User: A tryptophan sits in a loop of my target, bacterial glucose 1-dehydrogenase, where a nanobody is modelled to dock.

The target sequence is MIRLDGRKVLVTGGSRGIGRATALLFARAGADVAFSYARNEAAADEVRREVEKLGRRALAYRAEMSSRADIDGMVEDVLSRWGELDTLVNNAGVWTYLEMGNLDEAVYRETTGVNIDGVFFAINAVAPGMKERGRGWIVNVTSTAGVRGEALHSHYAASKGALHALTKSLAVELAPWGIRVNAVAPGWTDTDMCAGSFGVPGFRDKVRESIPLKRIPPPEDMAGPILFLASDLARHITGEILNVNGGSVLCGG

The starting nanobody is QVQLVESGGGLVQPGGSLRLSCVDSRSLSSSTVLNWYRQAPGKERELVAALVFDIFTSYADSVKGRFTISRDNAKNTVYLQMRDLKPEDTAVYYCNLDVEDDDDDPPWGQGTQVTVSS

Computed backbone of the complex, before any changes:
């Protein structure tokens, strides 16, 4: 197993889905894990307890990921308790509907505030310490929508595409300080919160058939690539947008 | 508190049409699944129509080709257009909206009665 012994990690949106799978895998790899959640305290407590059962320290923070103040406060508190944050996984995000020609500005701002601004704020909060120590690992969780677009979700797709540009820009900018910045772009993922969607007759089959590997991956299949990019095995990888979609989106082609 | 309000039901002759509406004080923009259910007397609630991620529609076999689910985000409204109604379509109809990242069970509204009588 890839090891992260002694790492101090922040995962945004860590109480569910890919974020939860990542928090647990990183703890299993030997990291202490801090994570944010939006509303579900019970789910957050469960993740915290599972990390602790693995022998690692856990911190759970209720944070609005569009709020710079919430993000700064969370990072400051982790730093006061652990002395360092060396790894950041930006996983928090929201998906919303927006019909062009009928743009709801509040929906637009909510989505871009979480998906773009929150990522900028989190990186800005952790970067000074990473620069000072000359080491850091940043993985942004994006989406196939950021690569290929998504009708009726143009703001969401644009927000995820913005993260790809951000990843490349910061990879070059932060490299002199030994900081690597990469992204994972997931396709369809079978999370507990998709249970309503996959419970609709025919939808699971439609999604599975759209994927060349003919399976809908669990969130753990995203956590593995995230772990790899954060690990020393990826030490010559920075600025990479790693597509993890079972062949459903092919870059360059 | 969030309230689902269904409307548009009524008494109709076989072969007739109705359009049901569902207004939800929550924004439809966060919904991943838009559902219509129905419950006939003495029966369990059954899924009638669903629109998933705005890319996939599903209909119960008994209503395929006759019912159409749709949305109007400007009005925060979900519609069920029902055509060629049959006596077996008689039921109370409910809408229900699933939201990404919301693990609270959404409340059910009062529903709207559809009665198809010969």

What does the site around that tryptophan offer?

Advisor: The target's W95 shares its loop with another aromatic residue, Y97. A second surface runs from M193 to K206, and R16 and R39 supply positive charge. Every structure and binding effect here is a computational prediction, not a measurement. Numbering runs sequentially along each chain, without an antibody scheme. Each candidate is compared with the template, the best design so far.

User: What does D102P do in the nanobody's CDR3?

Advisor: It brings a predicted gain and becomes the template. The aspartate only grazes the target's R39, and the proline only grazes R16 and D192. Nearby, the binder's D104 gains a salt bridge to R39 and its E100 a backbone hydrogen bond to R16, while its D101 loses a salt bridge to R16. Proline restricts the backbone, so it may help by positioning its neighbours.

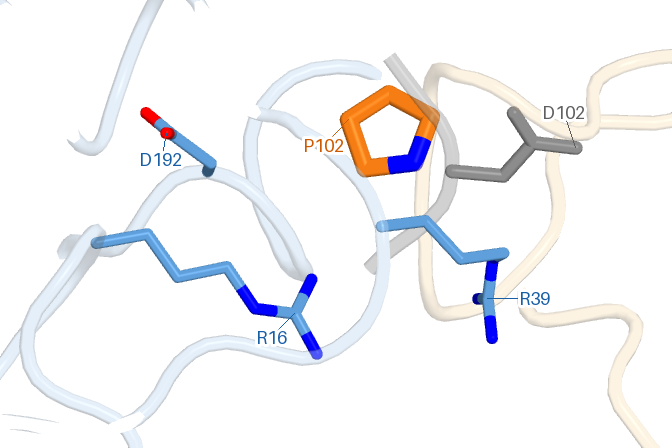
D102P is shown near the target's R16, R39 and D192, with the old side chain gray, the new one orange and target residues blue. Throughout, dashed lines are the polar contacts of just the one model drawn; some don't hold up in repeat predictions, and the text doesn't count them.

User: What about F56Y in CDR2 together with E100Y in CDR3?

Advisor: Predicted affinity is higher, and both are kept. Y56 preserves the phenylalanine's packing on the target's G202, F203 and K206, reaches V200 and hydrogen-bonds to the P201 backbone. Y100 gives up the glutamate's polar bonds to the target's R16 and W95 but lies against V94, W95 and M193, a patch that plausibly suits a ring. The binder's D101 regains its bridge to R16. Either substitution could be responsible.

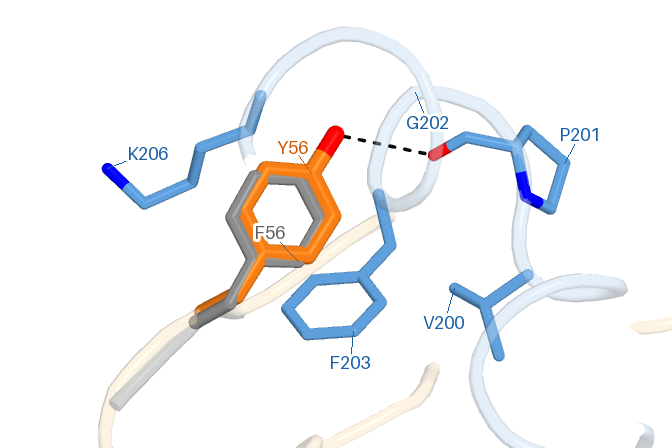
F56Y is shown with the target's V200, P201, G202, F203 and K206.

User: How does D104Y in CDR3 fare?

Advisor: This is a poorer predicted binder, so the template stays. The aspartate forms a salt bridge with the target's R39, whereas the tyrosine finds no lasting contact. As this substitution stands alone, the lost charge pair is a likely cause.

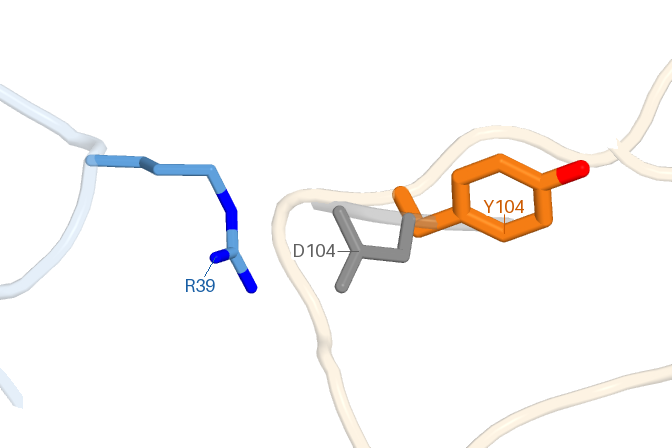
D104Y is shown beside the target's R39.

User: And S29T in CDR1?

Advisor: It is predicted to be harmless but no help, and serine stays. Both residues pack against the target's V107 and make a backbone-to-backbone hydrogen bond with Y97, which needs no particular side chain. The bridge from the binder's D101 to the target's R16 disappears without evident cost.

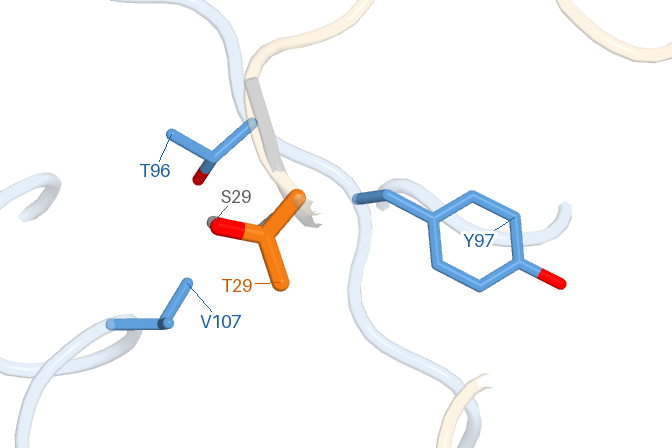
S29T is shown with the target's T96, Y97 and V107.

User: Suppose S58T in CDR2 comes with D103A in CDR3.

Advisor: The predicted effect is negative, and the pair is dropped. Serine and threonine alike just brush the target's V200 and P201. D103 packs against the target's N40 and hydrogen-bonds to it, while alanine has no stable contact. That makes D103A the likelier cause, though it is not tested alone.

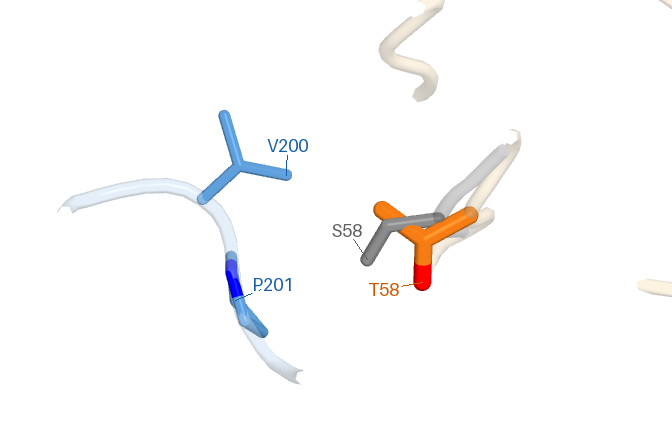
S58T is shown next to the target's V200 and P201.

User: What happens with D98S and Y100F, both in CDR3?

Advisor: Predicted affinity is about the same, so the template stands. Serine loosens the aspartate's contact with the target's G196. Phenylalanine keeps the tyrosine's packing on the target's V94, W95 and M193 and adds G93. Unless the two effects cancel, the hydroxyl at position 100 seems dispensable.

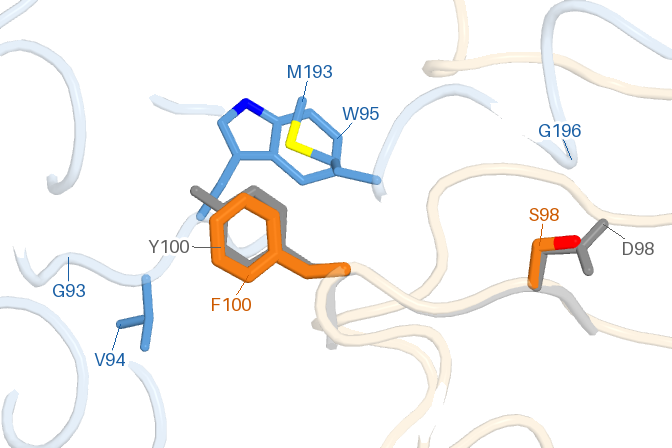
Y100F and D98S are shown with the target's G93, V94, W95, M193 and G196.

User: How about S30R in CDR1 with S58Y in CDR2?

Advisor: Together they give a predicted gain and form the new template. Both serines make only glancing contact. R30 reaches the target's E110 for a salt bridge, despite coming near the like-charged R39. Y58 packs on the target's V200 and P201, nonpolar side chains well suited to an aromatic face. Both additions look useful, but their shares cannot be separated.

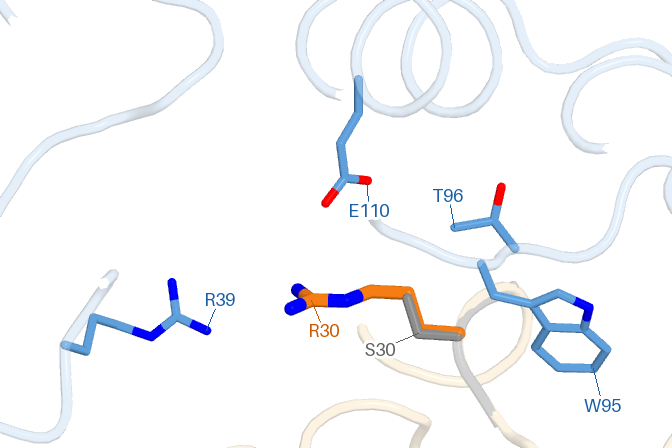
S30R is shown among the target's R39, W95, T96 and E110.

User: What do Y58G and D103Y do?

Advisor: They cause a large predicted loss and are discarded. Glycine all but abandons the target's V200 and P201. Y103 rests against the target's R39 and N40, but lacks the aspartate's hydrogen bond to N40 and the salt bridge it makes to R16 in this template. The binder's T32 and F53 also lose some packing, so the damage may be spread across several loops.

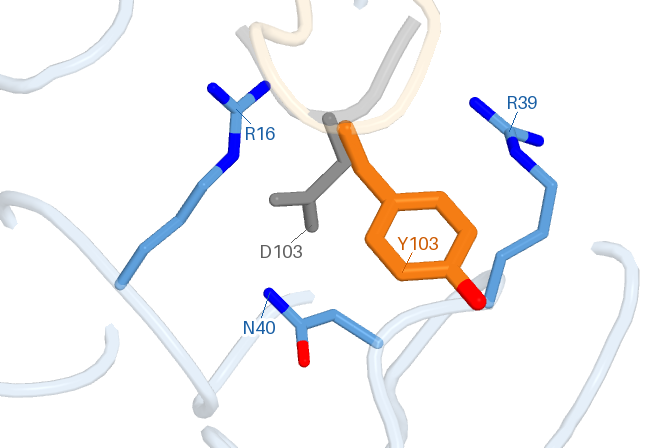
D103Y is shown with the target's R16, R39 and N40.

User: And Y56K combined with D104N?

Advisor: Predicted affinity is much lower, and neither is kept. K56 still lies along the target's G202, F203 and K206, but loses the hydrogen bond to P201 and puts a positive charge near that lysine. N104 resembles aspartate in shape but is neutral, and the salt bridge to the target's R39 goes. This fits the D104Y result, although both substitutions may contribute.

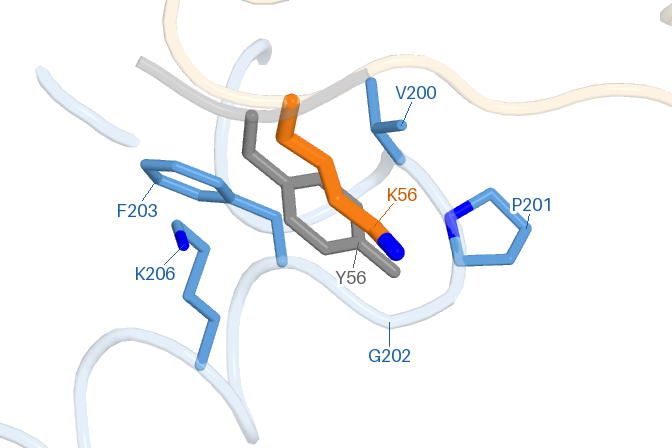
Y56K is shown against the target's V200, P201, G202, F203 and K206.

User: What comes of D98E with Y100L?

Advisor: The pair is predicted to be harmful, leaving the template as it is. The longer E98 packs on the target's G196, which the aspartate now only skims. Leucine, however, loses the target's V94 and scarcely reaches W95 and M193. Given that phenylalanine is tolerated, this patch may need a broad ring more than hydrophobicity alone.

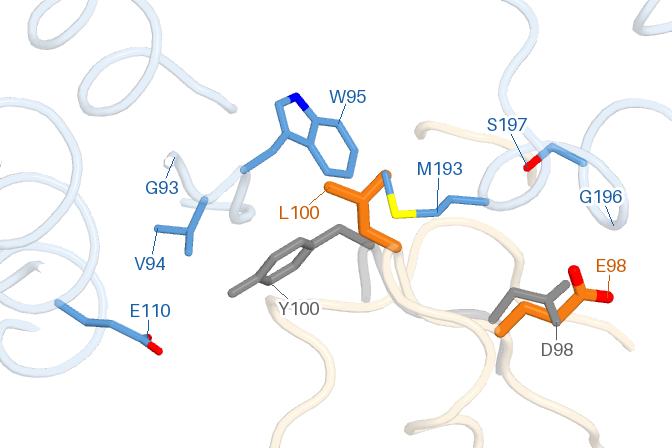
Y100L and D98E are shown with the target's G93, V94, W95, E110, M193, G196 and S197.

User: Consider S29G in CDR1, plus V52S and Y58F in CDR2.

Advisor: That candidate is a far poorer predicted binder and is set aside. G29 keeps the backbone bond to the target's Y97 but loses V107. The small, polar S52 hardly meets the target's S197, V200 and F203, where valine fits closely. F58 packs much as tyrosine does. The lost packing at 29 and 52 is the more plausible explanation, though none of the three is isolated.

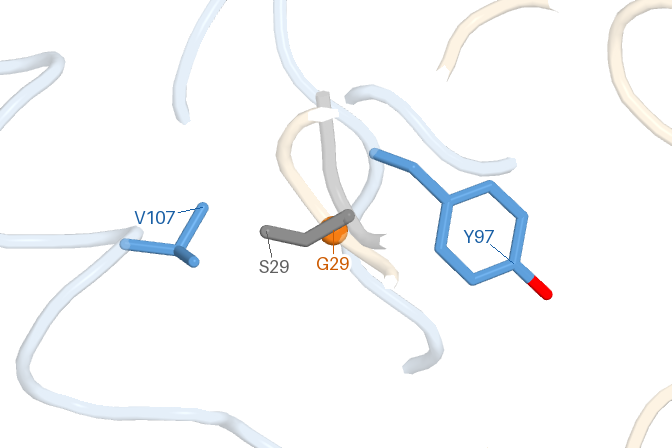
S29G is shown with the target's Y97 and V107.

User: What is the effect of R30I and Y58A?

Advisor: A predicted loss, so arginine and tyrosine remain. Isoleucine cannot form the salt bridge to the target's E110 and merely grazes T96, while alanine is too short to cover V200 and P201. Relief from the like charge of the target's R39 apparently does not compensate.

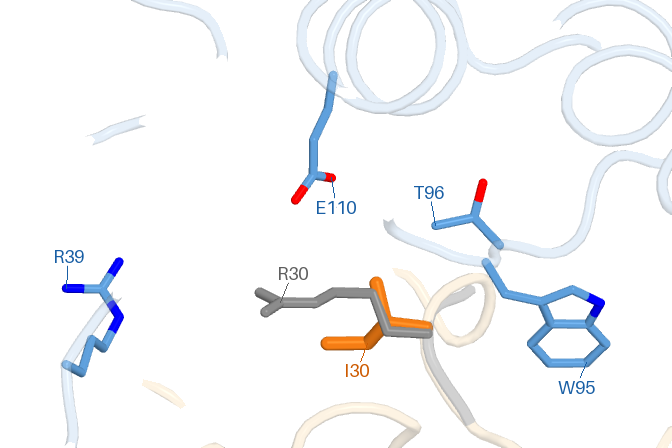
R30I is shown among the target's R39, W95, T96 and E110.

User: How do A50R in CDR2 and P102A in CDR3 turn out?

Advisor: The predicted effect is strongly negative, and the template is unchanged. In the template, A50 packs on the target's V200 and P102 on D192. The candidate yields no reliable bound structure, so its contacts cannot explain the result. A bulky, charged arginine may not fit against V200, and removing the proline may loosen CDR3.

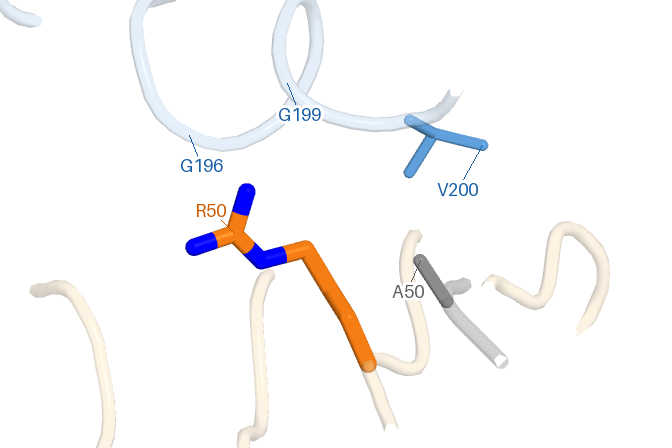
A50R is shown near the target's G196, G199 and V200.

User: What about T32Q in CDR1 with F53T and D54G in CDR2?

Advisor: This is a better predicted binder, and all three enter the template. T32 packs on the target's W95 and M193. Q32 still packs on W95 and hydrogen-bonds to H153 and to the backbone of W95 and T96. Meanwhile T53 keeps only W95 from the phenylalanine's broad contacts, and G54 gives up the aspartate's bond to H153 and most of its packing on Y97 and L152. The glutamine's bonds may outweigh those losses, perhaps helped by the room its smaller neighbours leave.

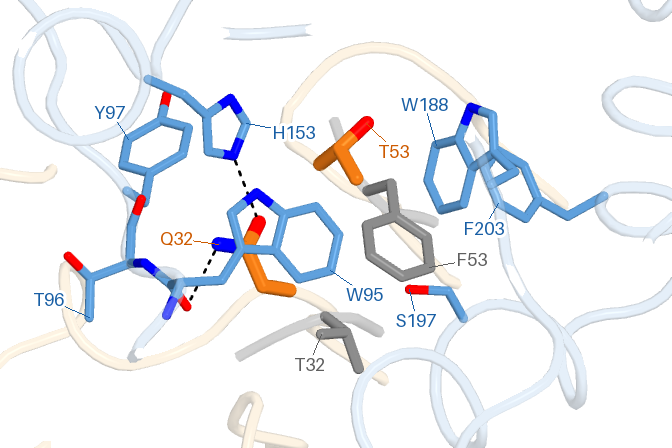
F53T and T32Q are shown with the target's W95, T96, Y97, H153, W188, S197 and F203.

User: What does Q32L do on its own?

Advisor: Predicted affinity is lower, so glutamine stays. Leucine packs on the target's W95 and T96 but cannot hydrogen-bond to their backbone or to H153. Since the two side chains are similar in size, the amide's bonds probably make the difference.

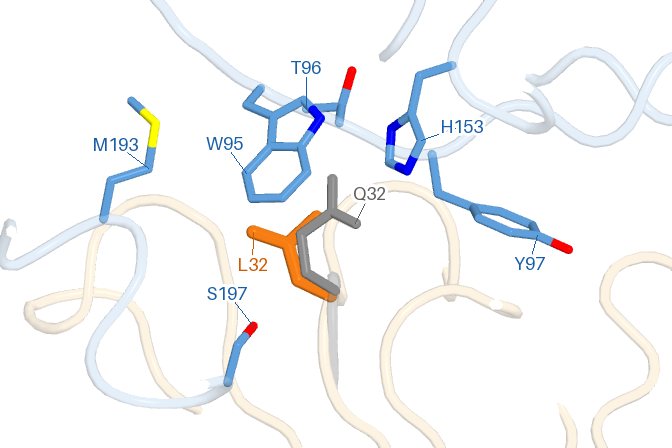
Q32L is shown with the target's W95, T96, Y97, H153, M193 and S197.

User: Which design is best overall?

Advisor: It is the one carrying S30R, T32Q, F53T, D54G, F56Y, S58Y, E100Y and D102P. Its predicted affinity is far higher than that of the start, and its interface is modelled with confidence.

Its sequence is QVQLVESGGGLVQPGGSLRLSCVDSRSLSRSQVLNWYRQAPGKERELVAALVTGIYTYYADSVKGRFTISRDNAKNTVYLQMRDLKPEDTAVYYCNLDVYDPDDDPPWGQGTQVTVSS

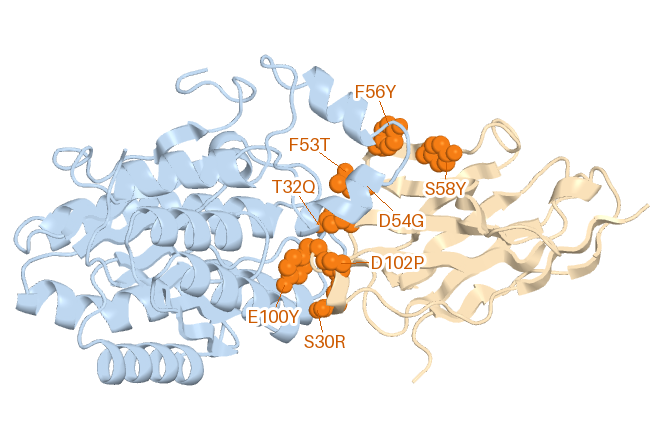
The whole final complex is shown with the target pale blue, the binder pale orange and the side chains that differ from the start as orange spheres.

User: So what does this target want from a binder?

Advisor: Around the target's W95, the predictions favor an aromatic ring at binder position 100 and a glutamine at 32 that bonds to the loop backbone and H153. Serine or threonine serves at 29, against the target's Y97 and V107, and arginine at 30 pairs with E110.

Along the target's V200 to K206, they favor compact nonpolar residues at binder positions 50 and 52 and tyrosines at 56 and 58. Facing the target's R16, R39 and N40, they favor aspartates at binder positions 103 and 104, preceded by proline at 102.

The firmest evidence comes from single substitutions, which support the binder's Q32, P102 and D104. The rest is inferred from combinations. The predictions argue against neutralizing those aspartates, putting leucine at 32 or 100, shrinking 52 or 58, and adding positive charge at 50 or 56.